# Substitutions in a nanobody against mannose-6-phosphate isomerase

The starting design is a 112-residue nanobody modelled against a bacterial mannose-6-phosphate isomerase. Its CDR2 lies across strands of the target, while CDR1 and CDR3 meet acidic loops.

Target sequence: MSDDYTTGKDRGKQPFVVNIEDASVENSHYRRTLWTGEHLQLTVMSIDVGDDVGLEVHPDNDQFLRVEQGAGRTEMGPAEDDLNFVREVKDDDVIMVPAGTWHNVVNTGDTPLKLYALYGPPDHEPGTVHPAHKDAEKDPNED

Starting design: EVQLVESGGGLVQAGGSLRLSCVASGIPISRYLLAWYRQPPGNERDWVATIYRDLTIYADSVKGRFTVSRDNAKNTLYLQMNSLEPEDTATYYCWDRRRRIWGQGTLVTVSS

In silico complex, binder last:
């Protein structure tokens, strides 16, 4: 039986087991942390049709993203105006983002794009919930 | 400061065409995700089309009839609407994803 992942409570610093496909596909929030430890943070994301994760850079974190449902395009590069690595992504693809790399993922499909991500080290405050993309960009704890 | 100003709305008969413009100031539109949304009377705002770099993406209800484009020199986003139907009646808004700002909207009324 999966541990409770539906309440917005971050389950970090304790042993935790979840079906990540269920958690990712059932998640309707733009971003929600599930588990934040000392070295890794697990989040789930849902990106509306015609929307994106948002162009950003994490100078101190590597990031793993996996597509659980949908289709998109990932773009990466050394500068905000130099996104020279471009790939289509689909269900079960992994996107690896090195620290200091500008990146974005655009939902190019006709359904919400469902992702989960690992940050190493953690990037968001434990228990963060961003119901929509606008909530992430107004959060004082987000760059 | 970033501002978006829509224009080009009006009354048009079913089957007709209209071109909406959204003039942006304070941002270079070539790099950012921009979108058109529409709000039918008494309803929620619905996504219509997105332009992001070389991608254009459309809602199923407008595919083949609407075309989003931009002119970087004029910093202007366009929505070309062909084969208009009464169901396309709405206030149309442009949306800057990065800055999370809307234009004021421009009303399109399609009469049967």
């Amino acid at each position: 039986m999966s541990d409770d992942y539906t309440t917005g409570k971050d389950r970090g610093k304790q042993p935790f087991v979840v079906n990540i496909e269920d958690a990712s596909v059932e998640n309707s929030h733009y971003r929600r942390t599930l588990w934040t430890g000392e070295h890794l943070q697990l989040t789930v994301m849902s990106i509306d049709v015609g929307d994106d994760v948002g162009l950003e850079v994490h100078p101190d974190n590597d990031q793993f993203l996996r597509v659980e449902q949908g289709a998109g395009r990932t773009e990466m590069g050394p500068a905000e105006d130099d996104l020279n690595f471009v790939r289509e992504v689909k269900d079960d693809d992994v996107i690896m983002v090195p620290a200091g790399t500008w990146h974005n993922v655009v939902n190019t499909g006709d359904t919400p794009l469902k992702l989960y991500a690992l940050y190493g080290p953690p990037d968001h405050e434990p228990g963060t919930v961003h119901p929509a993309h606008k909530d992430a960009e107004k959060d004082p704890n987000e760059d | 400061e970033v501002q978006l100003v829509e224009s080009g709305g009006g009354l048009v008969q079913a089957g007709g065409s209209l071109r909406l413009s959204c003039v942006a100031s304070g941002i270079p539109i070539s790099r950012y995700l921009l979108a058109w949304y529409r709000q039918p009377p008494g309803n929620e705002r619905d996504w219509v089309a997105t332009i992001y770099r070389d991608l254009t993406i459309y809602a199923d209800s407008v595919k083949g009839r609407f075309t989003v484009s931009r002119d970087n020199a004029k910093n202007t986003l366009y929505l070309q609407m062909n084969s208009l139907e009464p169901e396309d009646t709405a206030t149309y808004y442009c949306w800057d994803r990065r800055r999370r700002i809307w234009g004021q909207g421009t009303l399109v009324t399609v009469s049967s």

Structures and outcomes alike are computed predictions, with nothing measured in a laboratory. Numbering is sequential along each chain, not by an antibody scheme. Each variant is compared with its parent, the best design so far.

## Arginine 31 to isoleucine

If arginine 31 is changed to isoleucine, the nanobody is predicted to bind better. This CDR1 position gives up a salt bridge with target Glu80 and instead rests against both Glu80 and Asp81, suggesting that it needs no charge pairing. The substitution is kept.

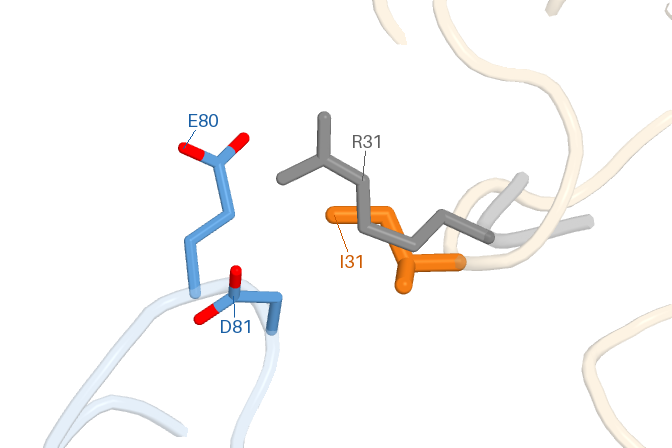
Arginine 31 (gray) to isoleucine (orange), with target Glu80 and Asp81 in blue. In every panel, a dashed line is a polar contact in that particular model; some don't hold up in repeat predictions, and the text doesn't count them.

## Arginine 99 to asparagine

Per the model, arginine 99 to asparagine probably enhances recognition of the target. Neither side chain makes a lasting contact, so the effect may be indirect. Elsewhere in CDR3, Trp95 now meets target His133, and Arg97 exchanges its hydrogen bond to His133 for bonds to target Tyr30 and the Val53 backbone. Asn99 is carried forward.

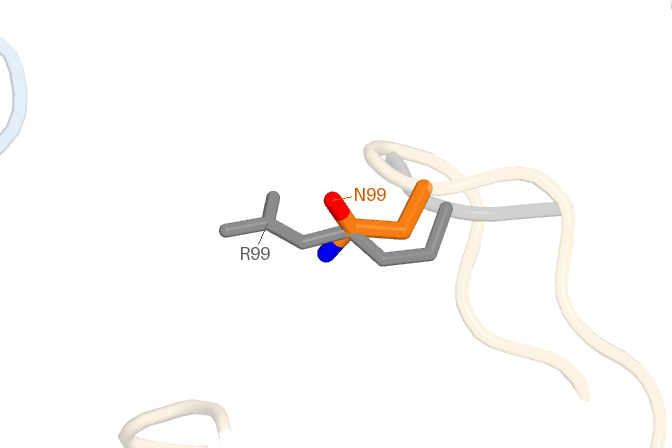
Arginine 99 to asparagine, with no target residue near enough to draw.

## Threonine 56 to glutamate

The predicted affinity with threonine 56 changed to glutamate roughly equals the parent's. Neither residue engages the target from this CDR2 position, which may be why the added charge is tolerated. The parent is retained.

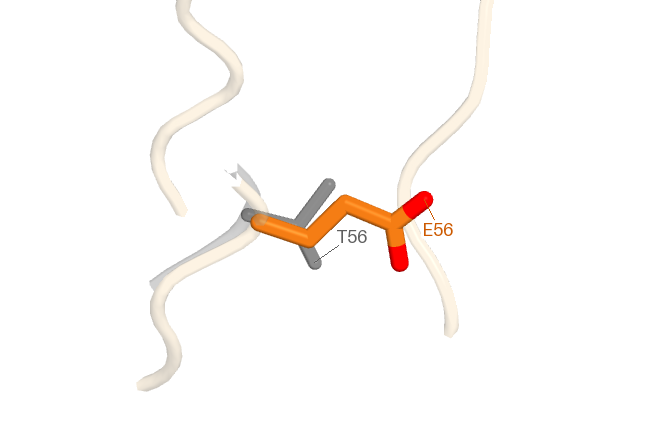
Threonine 56 to glutamate, with no target residue in range.

## Isoleucine 57 to alanine

The isoleucine 57 to alanine variant should bind about as well as the parent, by prediction. In CDR2, isoleucine lies against target Gly50, which alanine only grazes, so that contact seems to contribute little. Alanine is not adopted.

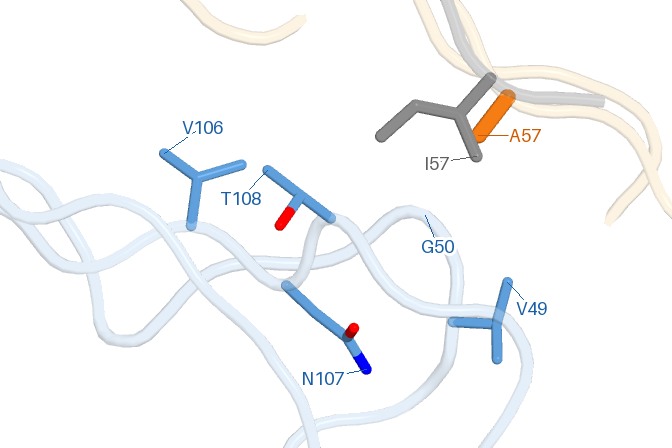
Isoleucine 57 to alanine, near target Gly50, Val106 and Thr108.

## Aspartate 54 to tyrosine and arginine 97 to histidine

With aspartate 54 changed to tyrosine and arginine 97 to histidine, computed binding is far weaker than the parent's. In the parent, Asp54 in CDR2 pairs with target Arg73, and Arg97 in CDR3 with target Asp51 and Asp52. Losing these salt bridges is a plausible cause, but the variant cannot be placed reliably, and neither substitution can be singled out. Both are dropped.

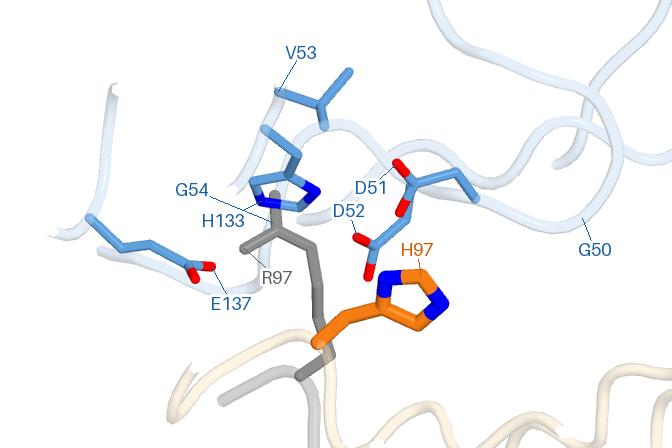
Arginine 97 to histidine, near target Asp51, Asp52 and His133.

## Arginine 97 to glutamine

If arginine 97 becomes glutamine, the nanobody is expected to bind about equally well. Salt bridges to target Asp51 and Asp52 give way to hydrogen bonds with both and with His133. A neutral donor apparently serves this acidic patch too. The parent keeps arginine.

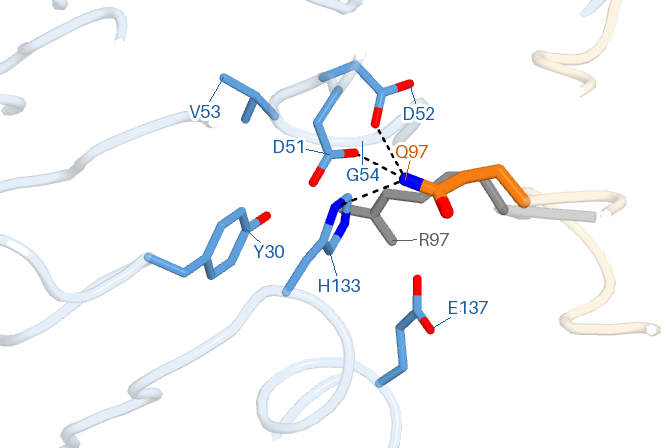
Arginine 97 to glutamine, with target Tyr30, Asp51, Asp52 and His133.

## Tyrosine 52 to arginine

Per the model, tyrosine 52 to arginine probably impairs recognition severely. The CDR2 tyrosine hydrogen-bonds to target Glu75 and Asn104 and lies against Glu75 and Val106. Arginine offers only a salt bridge to Glu75, seemingly a poor replacement for the ring and hydroxyl. Tyrosine stays.

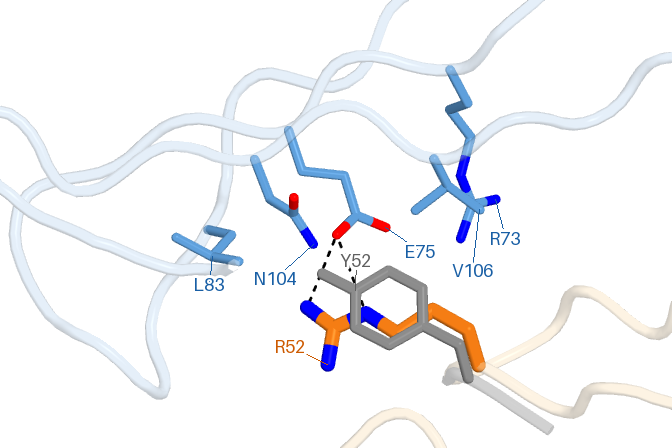
Tyrosine 52 to arginine, with target Glu75, Asn104 and Val106.

## Threonine 50 to histidine

The predicted affinity with threonine 50 changed to histidine falls far below the parent's. This CDR2 threonine sits against target Gly50 and hydrogen-bonds to its backbone. A ring may not fit so close to the main chain, although the variant yields no dependable structure to confirm this. It is discarded.

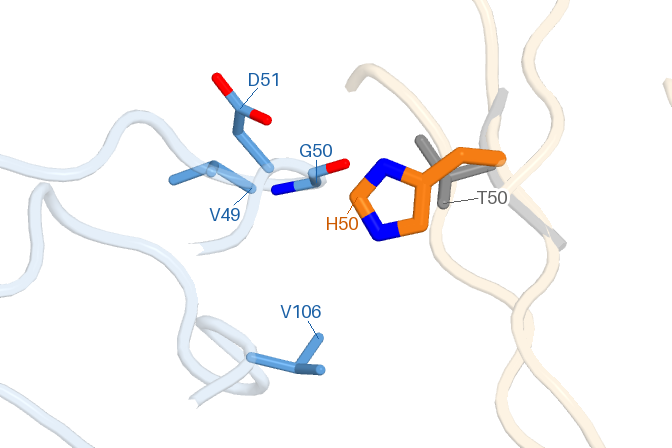
Threonine 50 to histidine, overlaid on the parent's pose near target Val49, Gly50 and Asp51.

## Isoleucine 31 to threonine and isoleucine 57 to histidine

The variant combining isoleucine 31 to threonine with isoleucine 57 to histidine is expected to bind far less tightly. Position 31 loses target Glu80 and Asp81, while His57 leaves target Gly50 for Thr108 and hydrogen bonds to the Asn107 and Gly109 backbones. The nanobody shifts, and its Tyr32 loses target Leu55 and Glu80. The two effects cannot be separated, and neither substitution is kept.

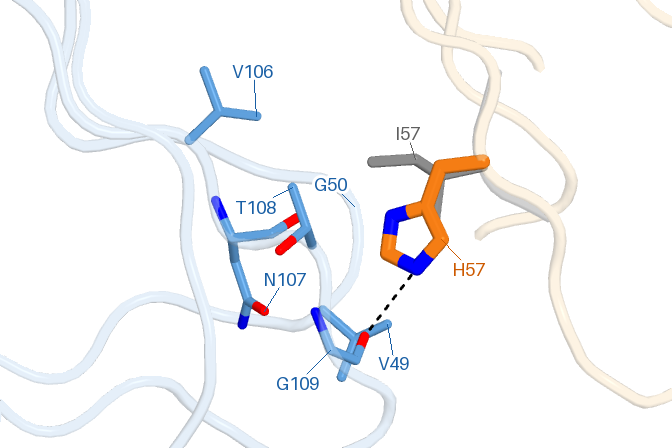
Isoleucine 57 to histidine, with target Asn107, Thr108 and Gly109.

## Aspartate 54 to threonine

For aspartate 54 to threonine, modelled binding is weaker than the parent's. The salt bridge with target Arg73 dwindles to a glancing contact, suggesting that a negative charge is useful opposite this arginine. Aspartate is retained.

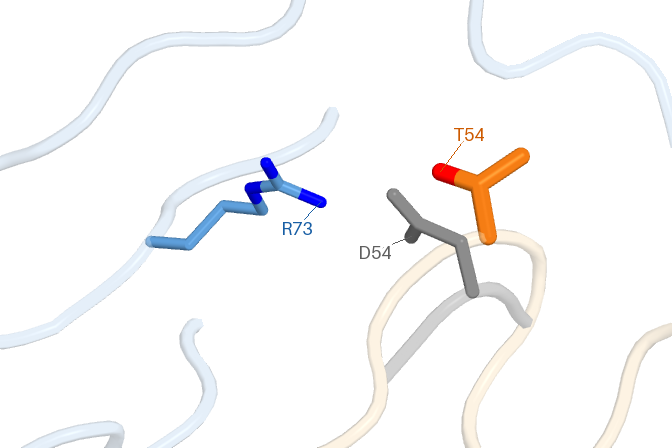
Aspartate 54 to threonine, beside target Arg73.

## Arginine 53 to serine

If arginine 53 is changed to serine, the nanobody is predicted to bind worse. The CDR2 arginine forms a salt bridge with target Glu75 and lies along Leu83, whereas serine scarcely reaches Glu75 or Arg73. Those contacts apparently outweigh any repulsion from target Arg73. The parent stands.

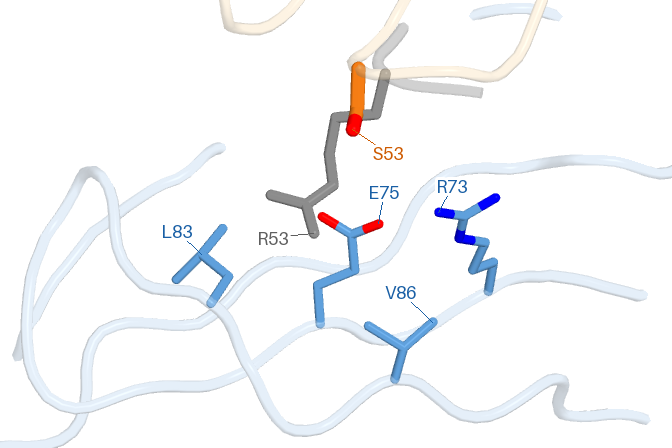
Arginine 53 to serine, with target Arg73, Glu75 and Leu83.

## Leucine 34 to methionine and isoleucine 57 to leucine

Per the model, leucine 34 to methionine together with isoleucine 57 to leucine probably enhances recognition. Position 34 in CDR1 has no persistent target contact before or after. Position 57 moves from target Gly50 to Thr108, and binder Arg97 regains its hydrogen bond to target His133. Either substitution could be responsible, and both enter the parent.

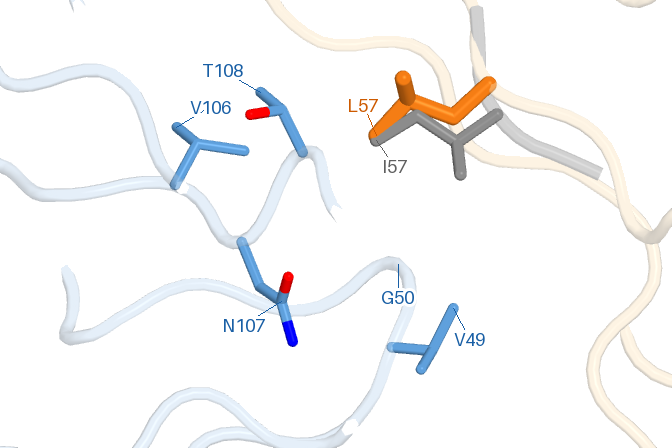
Isoleucine 57 to leucine, near target Gly50 and Thr108.

## Leucine 55 to asparagine

The computed affinity with binder leucine 55 changed to asparagine trails the parent's by a wide margin. This CDR2 leucine rests on target Arg73 and Val106, and asparagine keeps only Arg73. A polar amide is presumably a poor cover for the hydrophobic valine. Leucine remains.

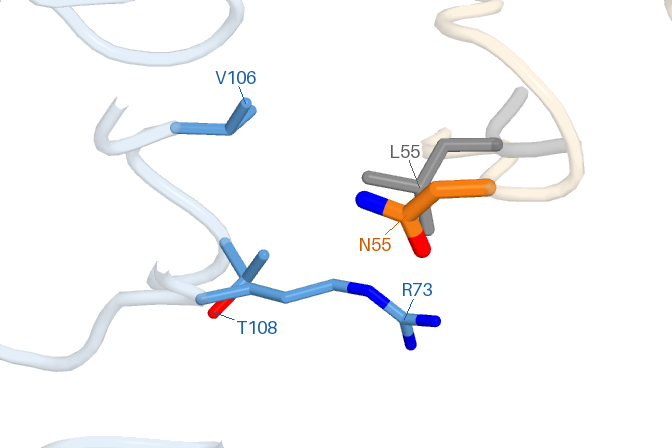
Leucine 55 to asparagine, with target Arg73, Val106 and Thr108.

## Arginine 98 to histidine

The arginine 98 to histidine variant is expected to bind about as well as the parent. This CDR3 position loses a hydrogen bond to the backbone of target Leu55, but also no longer holds a positive charge near target Lys138. The two changes may cancel. Histidine is not carried forward.

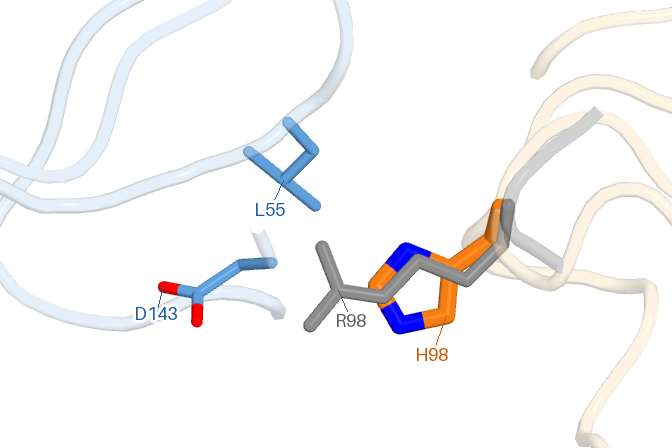
Arginine 98 to histidine, with target Leu55 and Asp143.

## Leucine 57 to tyrosine and tryptophan 95 to threonine

With leucine 57 changed to tyrosine and tryptophan 95 to threonine, predicted binding is much weaker. Tyr57 still meets target Thr108, but Thr95 loses the tryptophan's contacts with target Asp51, His133 and Lys134. Binder Leu55 also parts from target Val106. Both substitutions may contribute, and neither is kept.

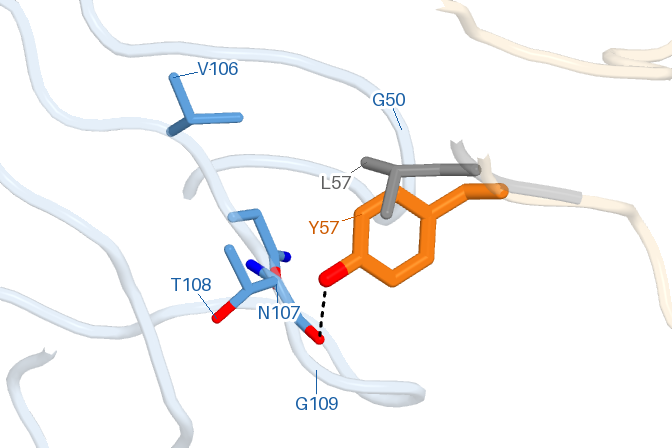
Leucine 57 to tyrosine, near target Gly50, Val106 and Thr108.

## Leucine 57 to phenylalanine

If leucine 57 becomes phenylalanine, the nanobody is predicted to bind worse. The ring reaches target Gly50 and Val106 as well as Thr108, but binder Leu55 loses Val106, as it does in the Tyr57 variant. An aromatic ring here may displace a more useful neighbour. The parent is unchanged.

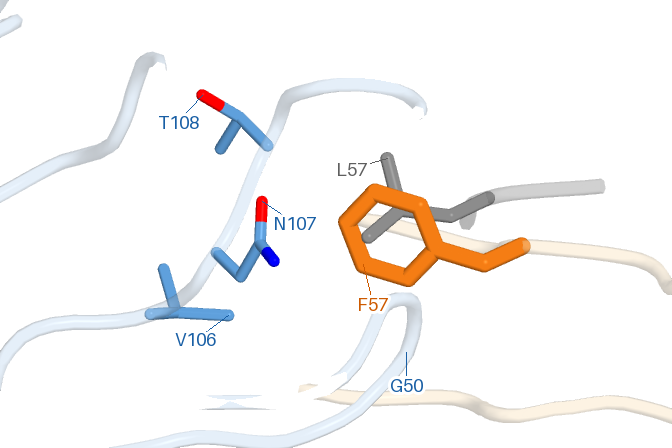
Leucine 57 to phenylalanine, with target Gly50, Val106 and Thr108.

## Tryptophan 95 to glutamine

Per the model, tryptophan 95 to glutamine probably impairs recognition. The broad CDR3 indole spans target Asp51, His133 and Lys134, none of which glutamine holds. Framework residues Tyr37 and Trp102 also lose target Lys134, suggesting that Trp95 steadies this side of the interface. Tryptophan is retained.

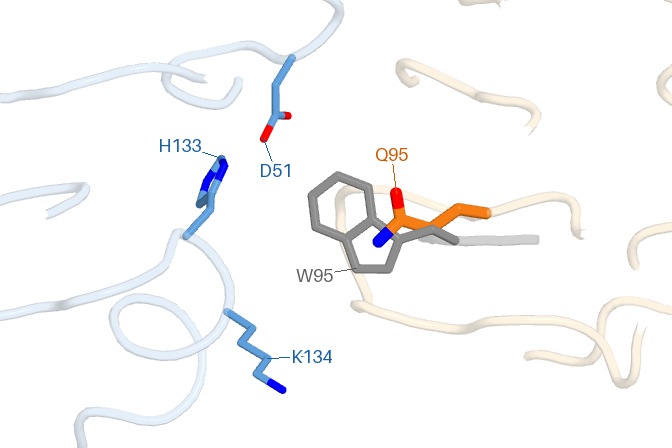
Tryptophan 95 to glutamine, with target Asp51, His133 and Lys134.

## The resulting design and the target's preferences

The best design combines arginine 31 to isoleucine, leucine 34 to methionine, isoleucine 57 to leucine and arginine 99 to asparagine. It is predicted to bind far better than the starting design, with a confidently modelled interface.

Final design: EVQLVESGGGLVQAGGSLRLSCVASGIPISIYLMAWYRQPPGNERDWVATIYRDLTLYADSVKGRFTVSRDNAKNTLYLQMNSLEPEDTATYYCWDRRNRIWGQGTLVTVSS

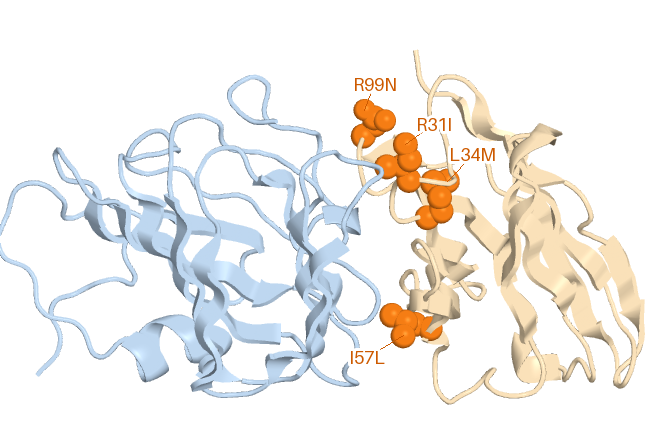
The final complex, with the target pale blue, the binder pale orange and the substituted side chains as orange spheres.

The predictions favor a CDR2 closely matched to the target's strands and adjoining loops. That means a small hydrogen-bonding residue like Thr50 against target Gly50, the ring and hydroxyl of Tyr52 at target Glu75, Asn104 and Val106, and hydrophobic Leu55 on the same valine. Binder Arg53 and Asp54 supply charges opposite to target Glu75 and Arg73. In CDR3, they favor a large aromatic at position 95 against target His133 and Lys134, and arginine or glutamine at 97 to donate hydrogen bonds to target Asp51 and Asp52.

The predicted gains arise around this core. Isoleucine at 31 and asparagine at 99 are preferred to arginine, although neither keeps a steady target contact in the final model. Position 57 accepts aliphatic side chains, with leucine favored in combination with Met34. The predictions argue against a bulky ring at 50 or 57, arginine at 52, a polar amide at 55, and small neutral replacements for Arg53, Asp54 or Trp95.